# A minibinder against a Vulcanisaeta MntA antitoxin

The target was the MntA family adenylyltransferase antitoxin of a Vulcanisaeta type VII toxin-antitoxin system.

Target sequence: MNQLLSLIDRSGIDPPTLNELLNRVFVKYGVVLAILFGSRARGGSAREDSDYDIAVLAKNPLNHEEVVGLVKDLADALGVPVDKVDLVDLGRAPNELVYVVLRDGVPIYAIDWELARRLIAHMYVRILGESDLDHVYYRVFRDRISKKRY

Starting binder: SQEELLKKETEYTREIMVKILKKFAKKYGLSYDDVYKKFEKTKKDIKKEILEEIEEEGEVFTEIDIDMKLLEALFGFLLKLKKEAEKAKKQ

Modelled complex:
Amino acid sequence: MNQLLSLIDRSGIDPPTLNELLNRVFVKYGVVLAILFGSRARGGSAREDSDYDIAVLAKNPLNHEEVVGLVKDLADALGVPVDKVDLVDLGRAPNELVYVVLRDGVPIYAIDWELARRLIAHMYVRILGESDLDHVYYRVFRDRISKKRY
Amino acid sequence: SQEELLKKETEYTREIMVKILKKFAKKYGLSYDDVYKKFEKTKKDIKKEILEEIEEEGEVFTEIDIDMKLLEALFGFLLKLKKEAEKAKKQ
Repeated sequence: MNQLLSLIDRSGIDPPTLNELLNRVFVKYGVVLAILFGSRARGGSAREDSDYDIAVLAKNPLNHEEVVGLVKDLADALGVPVDKVDLVDLGRAPNELVYVVLRDGVPIYAIDWELARRLIAHMYVRILGESDLDHVYYRVFRDRISKKRY
Repeated sequence: SQEELLKKETEYTREIMVKILKKFAKKYGLSYDDVYKKFEKTKKDIKKEILEEIEEEGEVFTEIDIDMKLLEALFGFLLKLKKEAEKAKKQ
């Protein structure tokens, strides 16, 4: 929430409108968790022209066309050029990058905040290298996503 | 209130962390009770740090913000225990 307020200060869009715009974009692409990270997540040190680093986890893997469309739609919602939005797919990112996102990032969207907690825990277990724990939690999370309609 | 929010993690997050601690303790042949007690100290330290950020900088934390910090703390705690267990096996 605090980092979303920092983002809004620089976008010129009021908080409820930006939140609604971003949510529609995330829903359109089947995103279940989105995390703002990088300089803009750190708040006051971010420059006006800094990139928006946004990490997403989608219900189904995003193909190249969907990634391009998601970046464009996020840029439109933020009121910035497309080259100011950097997208990370948490399902494909290397563990080192996933850890940085989780450590430093601010969740800005979830289809279900209880599910978001499970997904974050799952990603940490994967980074830890505990394959038996990773296997159990990932399947449970996937089954839960399939049953949720939100 | 922020202090009331800090007194507890969400029930959901607590259940996740307990499940992970139990499986980790079993995998490495550790006492779950000992692992749990050590992690409770870690949780207490993290909550103290969050309270300091609130008092010093006027930060406002949501439930998800606090739970993310606790999950990160669990990761660091388990990584340390994993490294210690692996080091002991080399002897």

All structures and binding effects here were computed, and none was checked by experiment.

## The two contact helices

Round 1 introduced I16A, I20V and L79S into the binder. I16 had lain against target R117 and R118, with a backbone hydrogen bond to Y137; I20 had met target V125 and Y137, and L79 target L128. Predicted affinity fell sharply, and no reliable binding mode emerged. Shrinking three hydrophobic side chains together probably removed too much packing.

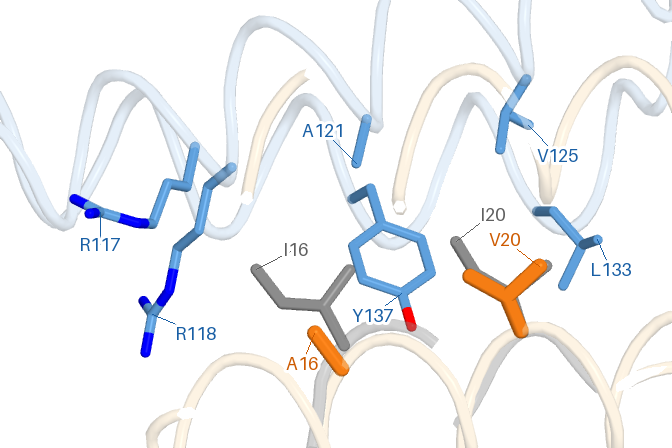
I20V and I16A overlaid on the earlier pose near target R117, R118, V125 and Y137, with old side chains gray, new ones orange and target residues blue. These views use one predicted model apiece and draw its polar contacts as dashes; the text counts only contacts that most of the models share.

Round 2 tried K7E, E9Q and M68K on the starting design, still the incumbent. Only M68 had made steady contacts, with target P107 and I120. The modelled interface deteriorated badly. The binder shifted, Q9 grazed target R117, and K68 hydrogen-bonded to the target backbone at L102 and G105. Those bonds may have been poor compensation for placing a charge in a nonpolar patch.

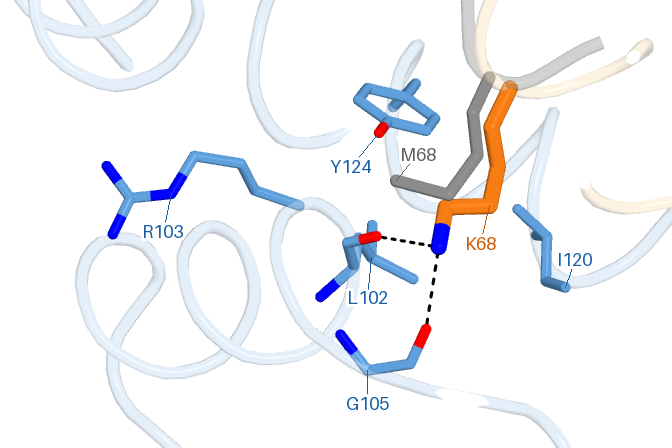
M68K near target L102, G105 and I120, with the old binder overlaid on the new pose.

Round 3 combined V60H, I64D and L71Y. V60 had brushed target N2, I64 had rested on target W113 and R117, and L71 on target I120 and Y124. Predicted binding was much weaker, with no dependable pose. Burying aspartate or a tyrosine hydroxyl could have been costly, but neither was tested alone.

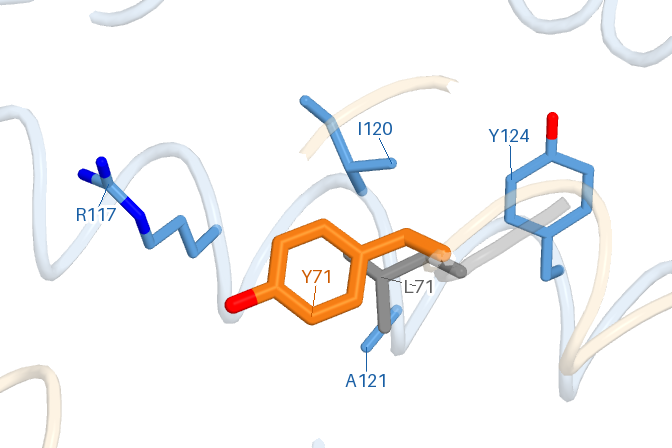
L71Y overlaid on the earlier pose near target I120 and Y124.

In round 4, F24K replaced a phenylalanine that only skimmed target L128 and E130. Predicted affinity fell. K24 still grazed L128, but the binder moved: its Y12 left target E114 for H122, and its T13 and I16 lost target R117. F24 may have supported the binder's own helix packing.

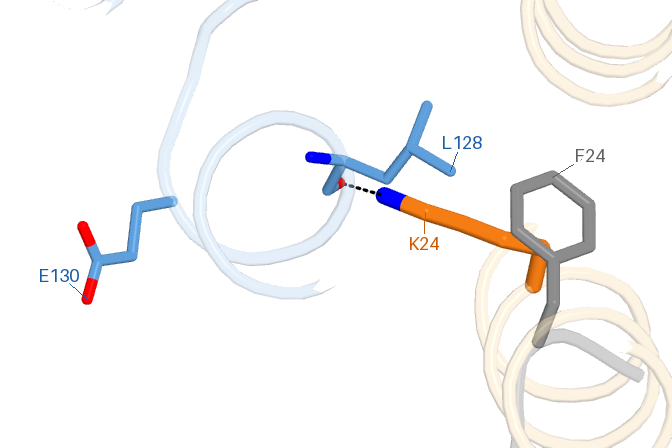
F24K beside target L128 and E130.

Round 5 brought E59Q, I64P and K82R. E59 had no steady partner, I64 lay on target W113 and R117, and K82 bonded to the backbone of target L128 and formed a salt bridge with E130. The set was predicted to be severely damaging, and placement became uncertain. Arginine preserved the charge, so proline, which lacks a helical backbone hydrogen-bond donor, was the more obvious suspect.

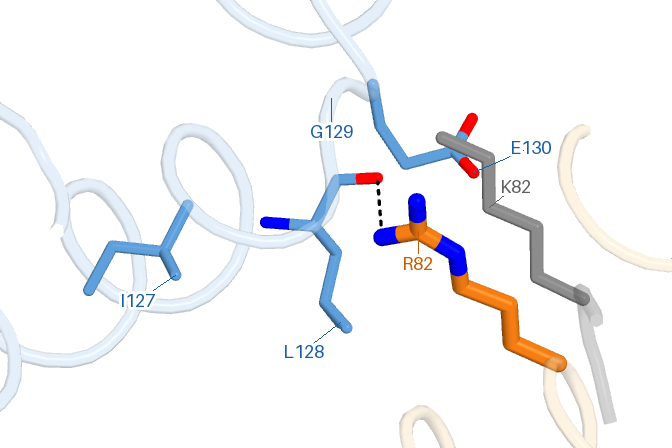
K82R near target L128 and E130.

## The hydrophobic face around target Y124

Round 6 paired E59V, away from the target, with I64W and F75W. I64 had covered target W113 and R117, while F75 nestled among target Y99, Y124, I127 and L128. Predicted affinity dropped steeply, leaving no credible pose. Two tryptophans may have overcrowded this face.

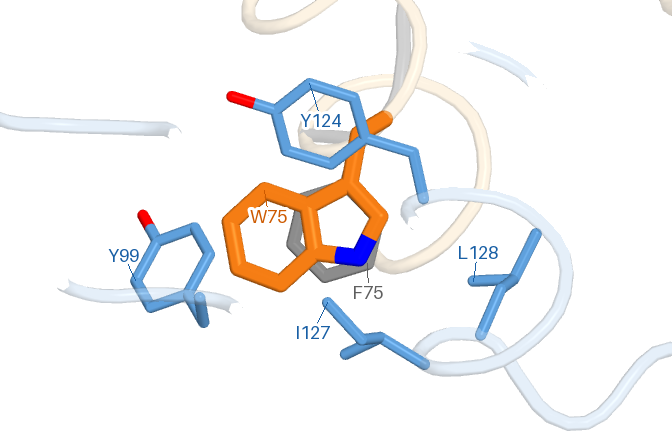
F75W overlaid on the earlier pose among target Y99, Y124, I127 and L128.

Round 7 made Y12Q, Y28F and L71F. Y12 had lain along target E114, R117 and R118, hydrogen-bonding to R118; Y28 had hydrogen-bonded to target E130; and L71 had touched target I120 and Y124. Together these were expected to enhance affinity greatly, and the variant became the incumbent.

Q12 packed against target E114 and R117 and bonded to the E114 backbone, while F28 rested against target E130. F71 kept the leucine's partners and added target R117 and A121. Elsewhere, binder I64 gained target P107 and M68 gained L102, although T13 lost its bond to R117. The broader ring at 71 plausibly filled the interface better, but the credit belonged to the three mutations jointly.

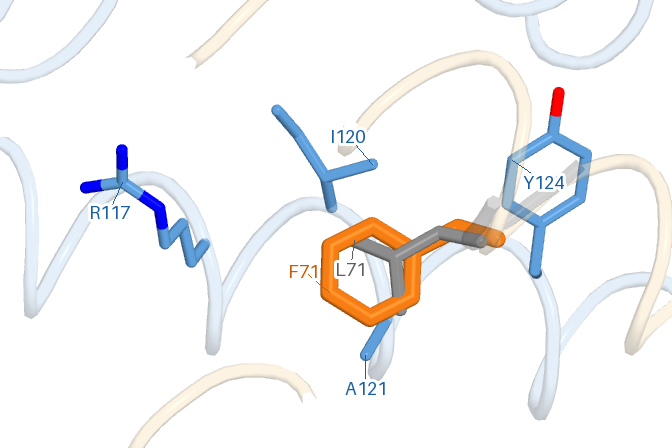
L71F among target R117, I120, A121 and Y124.

## The binder's amino terminus

Round 8 tested Q2Y, at a first-helix position with no lasting target contact. Predicted binding was far weaker, and the binder could not be placed reliably. The contacts offered no explanation.

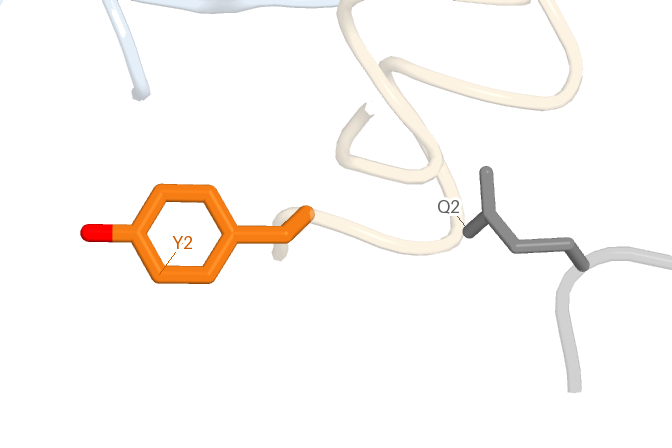
Q2Y overlaid on the earlier pose, with no target residue close enough to draw.

Round 9 reversed the neighboring charge with E3K, where the glutamate likewise had no steady partner on the target. This was predicted to be advantageous, and K3 joined the incumbent. The lysine stayed clear of the target too, so any benefit was presumably indirect.

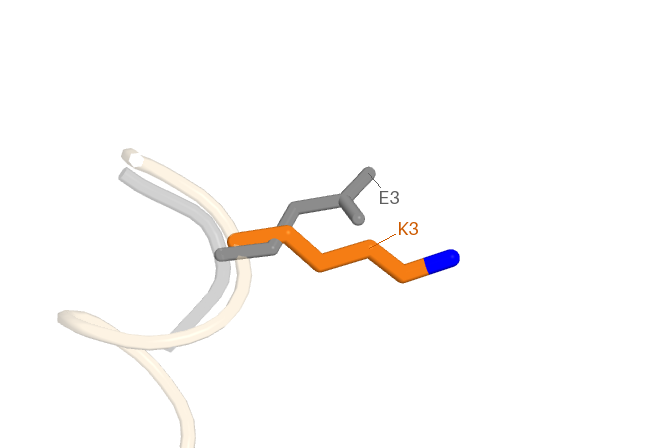
E3K, with no target residue near enough to show.

## Around target R117 and L128

Round 10 introduced I16L, K19L and D67S. I16 had lain against target R117 and R118, K19 had no regular partner, and D67 formed a salt bridge with target R117. The modelled interface deteriorated. In a shifted pose, L16 added target A121, L19 grazed H122, and S67 kept a hydrogen bond to R117. Binder E9 now paired with R117, but Q12 lost its hold on target E114 and R117. Trading the charged anchor at 67 for a neutral one may have encouraged the slip.

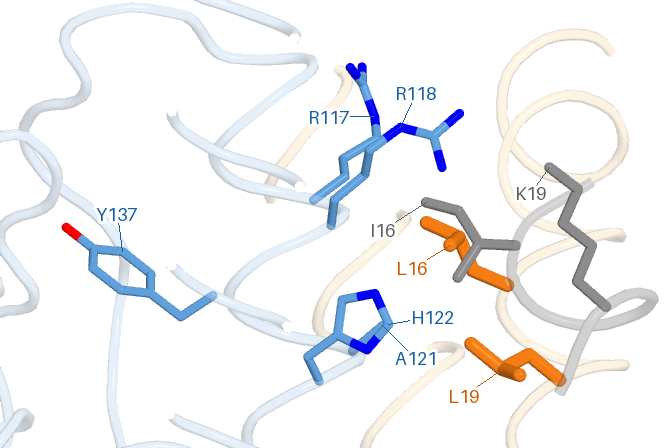
I16L and K19L near target R117, R118, A121 and H122.

In round 11, F75Y added a hydroxyl to the ring seated among target Y99, Y124, I127 and L128. It was predicted to be tolerated, with affinity about unchanged, and the incumbent kept F75. Tyrosine retained the same partners, suggesting that the ring did the work.

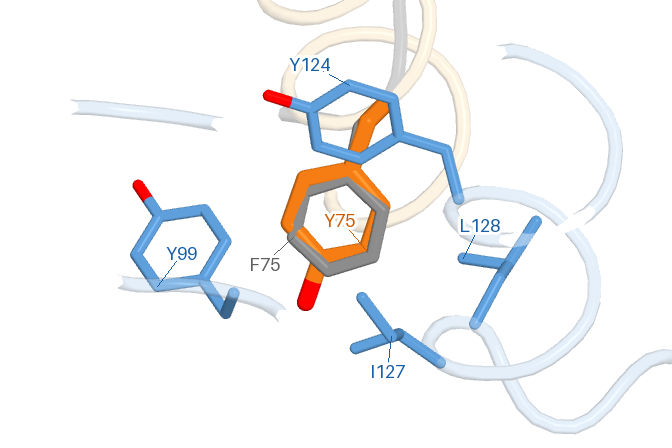
F75Y among target Y99, Y124, I127 and L128.

Round 12 tried Q12M, replacing the glutamine that touched target E114 and R117 and bonded to the E114 backbone. The mutation was expected to reduce affinity. Methionine kept the packing and reached target R118, but lost the hydrogen bond, suggesting that a polar tip mattered more here than extra nonpolar contact.

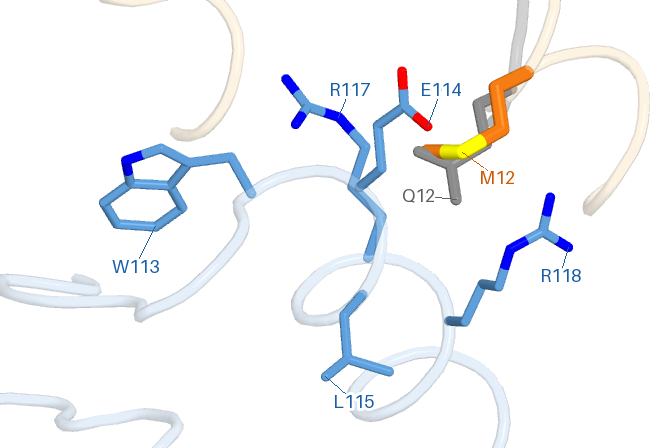
Q12M beside target E114, R117 and R118.

## The target edge from L128 to L133

Round 13 made F24I, where the phenylalanine now only brushed target L133. Predicted affinity plunged, and no trustworthy pose remained. Such marginal contact could hardly explain this. Since lysine had also fared poorly, the aromatic ring was probably needed within the binder, and hydrophobicity alone was insufficient.

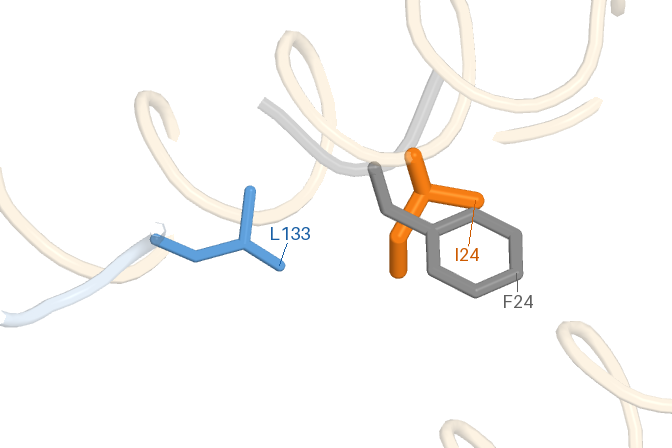
F24I overlaid on the earlier pose near target L133.

Round 14 combined I16Y, I64Q and K82W. I16 had met target R117 and R118; I64, target P107, W113 and R117; and K82, target L128 and E130. The combination was predicted to be highly damaging, with the docking unresolved. Tryptophan could not preserve the lysine's salt bridge, though bulk at 16 or polarity at 64 might have mattered as much.

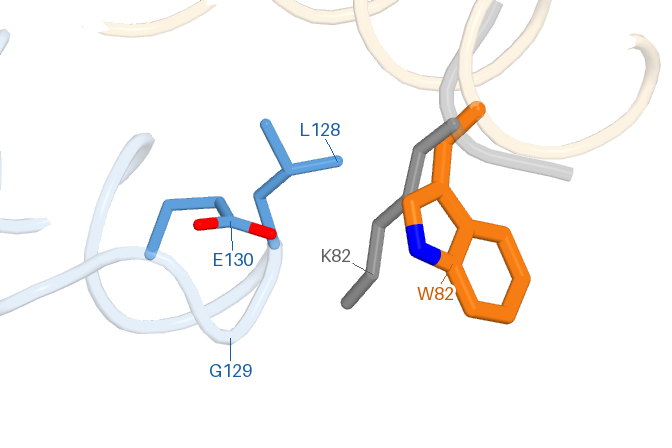
K82W overlaid on the earlier pose near target L128, G129 and E130.

Round 15 tested T13S, K27F and E63L. T13 had again been hydrogen-bonding to target R117, which E63 merely grazed, and K27 formed salt bridges with target E130 and D132. Predicted binding was much weaker, without a convincing pose. Putting a nonpolar ring in place of the counter-charge to two acids was a likely contributor.

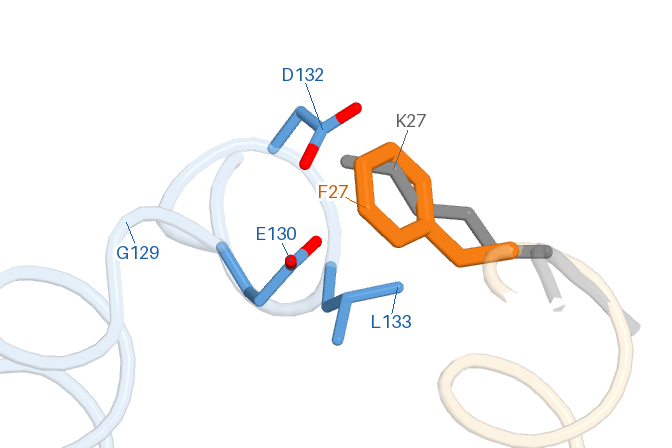
K27F overlaid on the earlier pose near target E130, D132 and L133.

## The binder's loop and the start of its fourth helix

In round 16, T62N altered a loop residue that lightly touched target Q3. Predicted affinity fell. N62 brushed target M1 instead, and the distant binder K82 lost its packing against target L128. These small differences left the cause unclear.

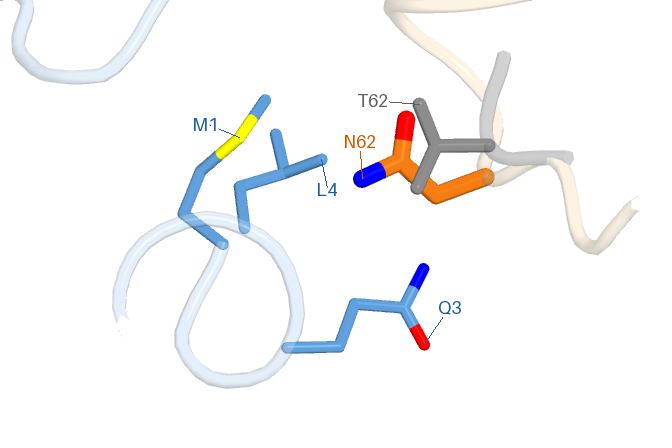
T62N near target M1, Q3 and L4.

Round 17 brought F28N, I64V and D67L. F28 had leaned on target E130, I64 had covered target P107, W113 and R117, and D67 had paired with target R117. The modelled interface deteriorated severely, and no pose was well supported. Leucine could not replace the salt bridge, and the smaller residues at 28 and 64 probably gave up packing.

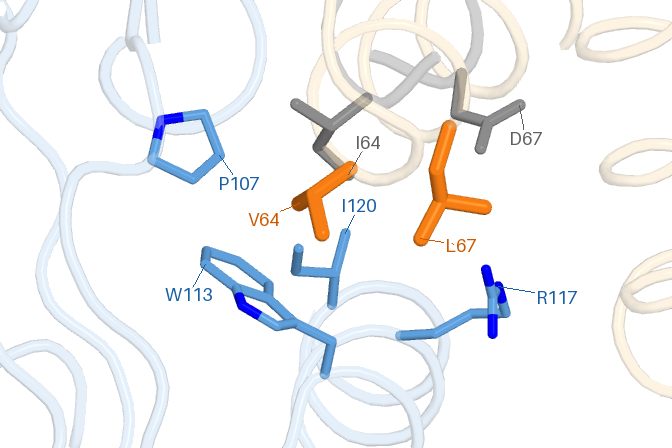
I64V and D67L near target P107, W113, R117 and I120.

## What the target asks of a binder

The best design, from round 9, carried E3K, Y12Q, Y28F and L71F. Its interface was modelled with confidence, and its predicted binding was far stronger than that of the starting design.

Final binder: SQKELLKKETEQTREIMVKILKKFAKKFGLSYDDVYKKFEKTKKDIKKEILEEIEEEGEVFTEIDIDMKLFEALFGFLLKLKKEAEKAKKQ

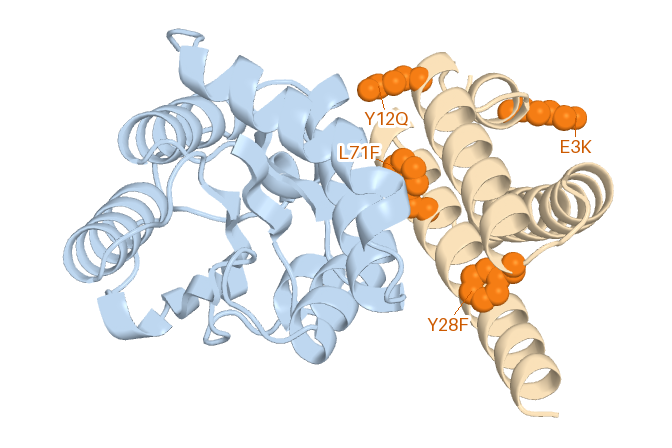
The final complex, with the target pale blue, the binder pale orange and side chains that differ from the start as orange spheres.

The predictions favored a hydrophobic center. Binder I64, M68, F71 and F75 covered the target surface running from W113 and P107 through I120 to Y124, with tyrosine also acceptable at 75. Binder L78 and L79 met target L128, while I16 lay against target R117 and R118, and I20 against V125.

At the edges, the models favored matched polar groups: binder Q12 for the target E114 backbone, T13 and acidic D67 for target R117, and basic K27 and K82 for the acidic target patch at E130 and D132. F24 and K3 were preferred despite little or no target contact.

The predictions argued against lysine or isoleucine at binder position 24, methionine at 12, tyrosine at 2 and asparagine at 62. More tentatively, because these changes came only in combinations, they discouraged replacing I64, putting charges or tryptophans in the hydrophobic center, and removing the flanking salt bridges.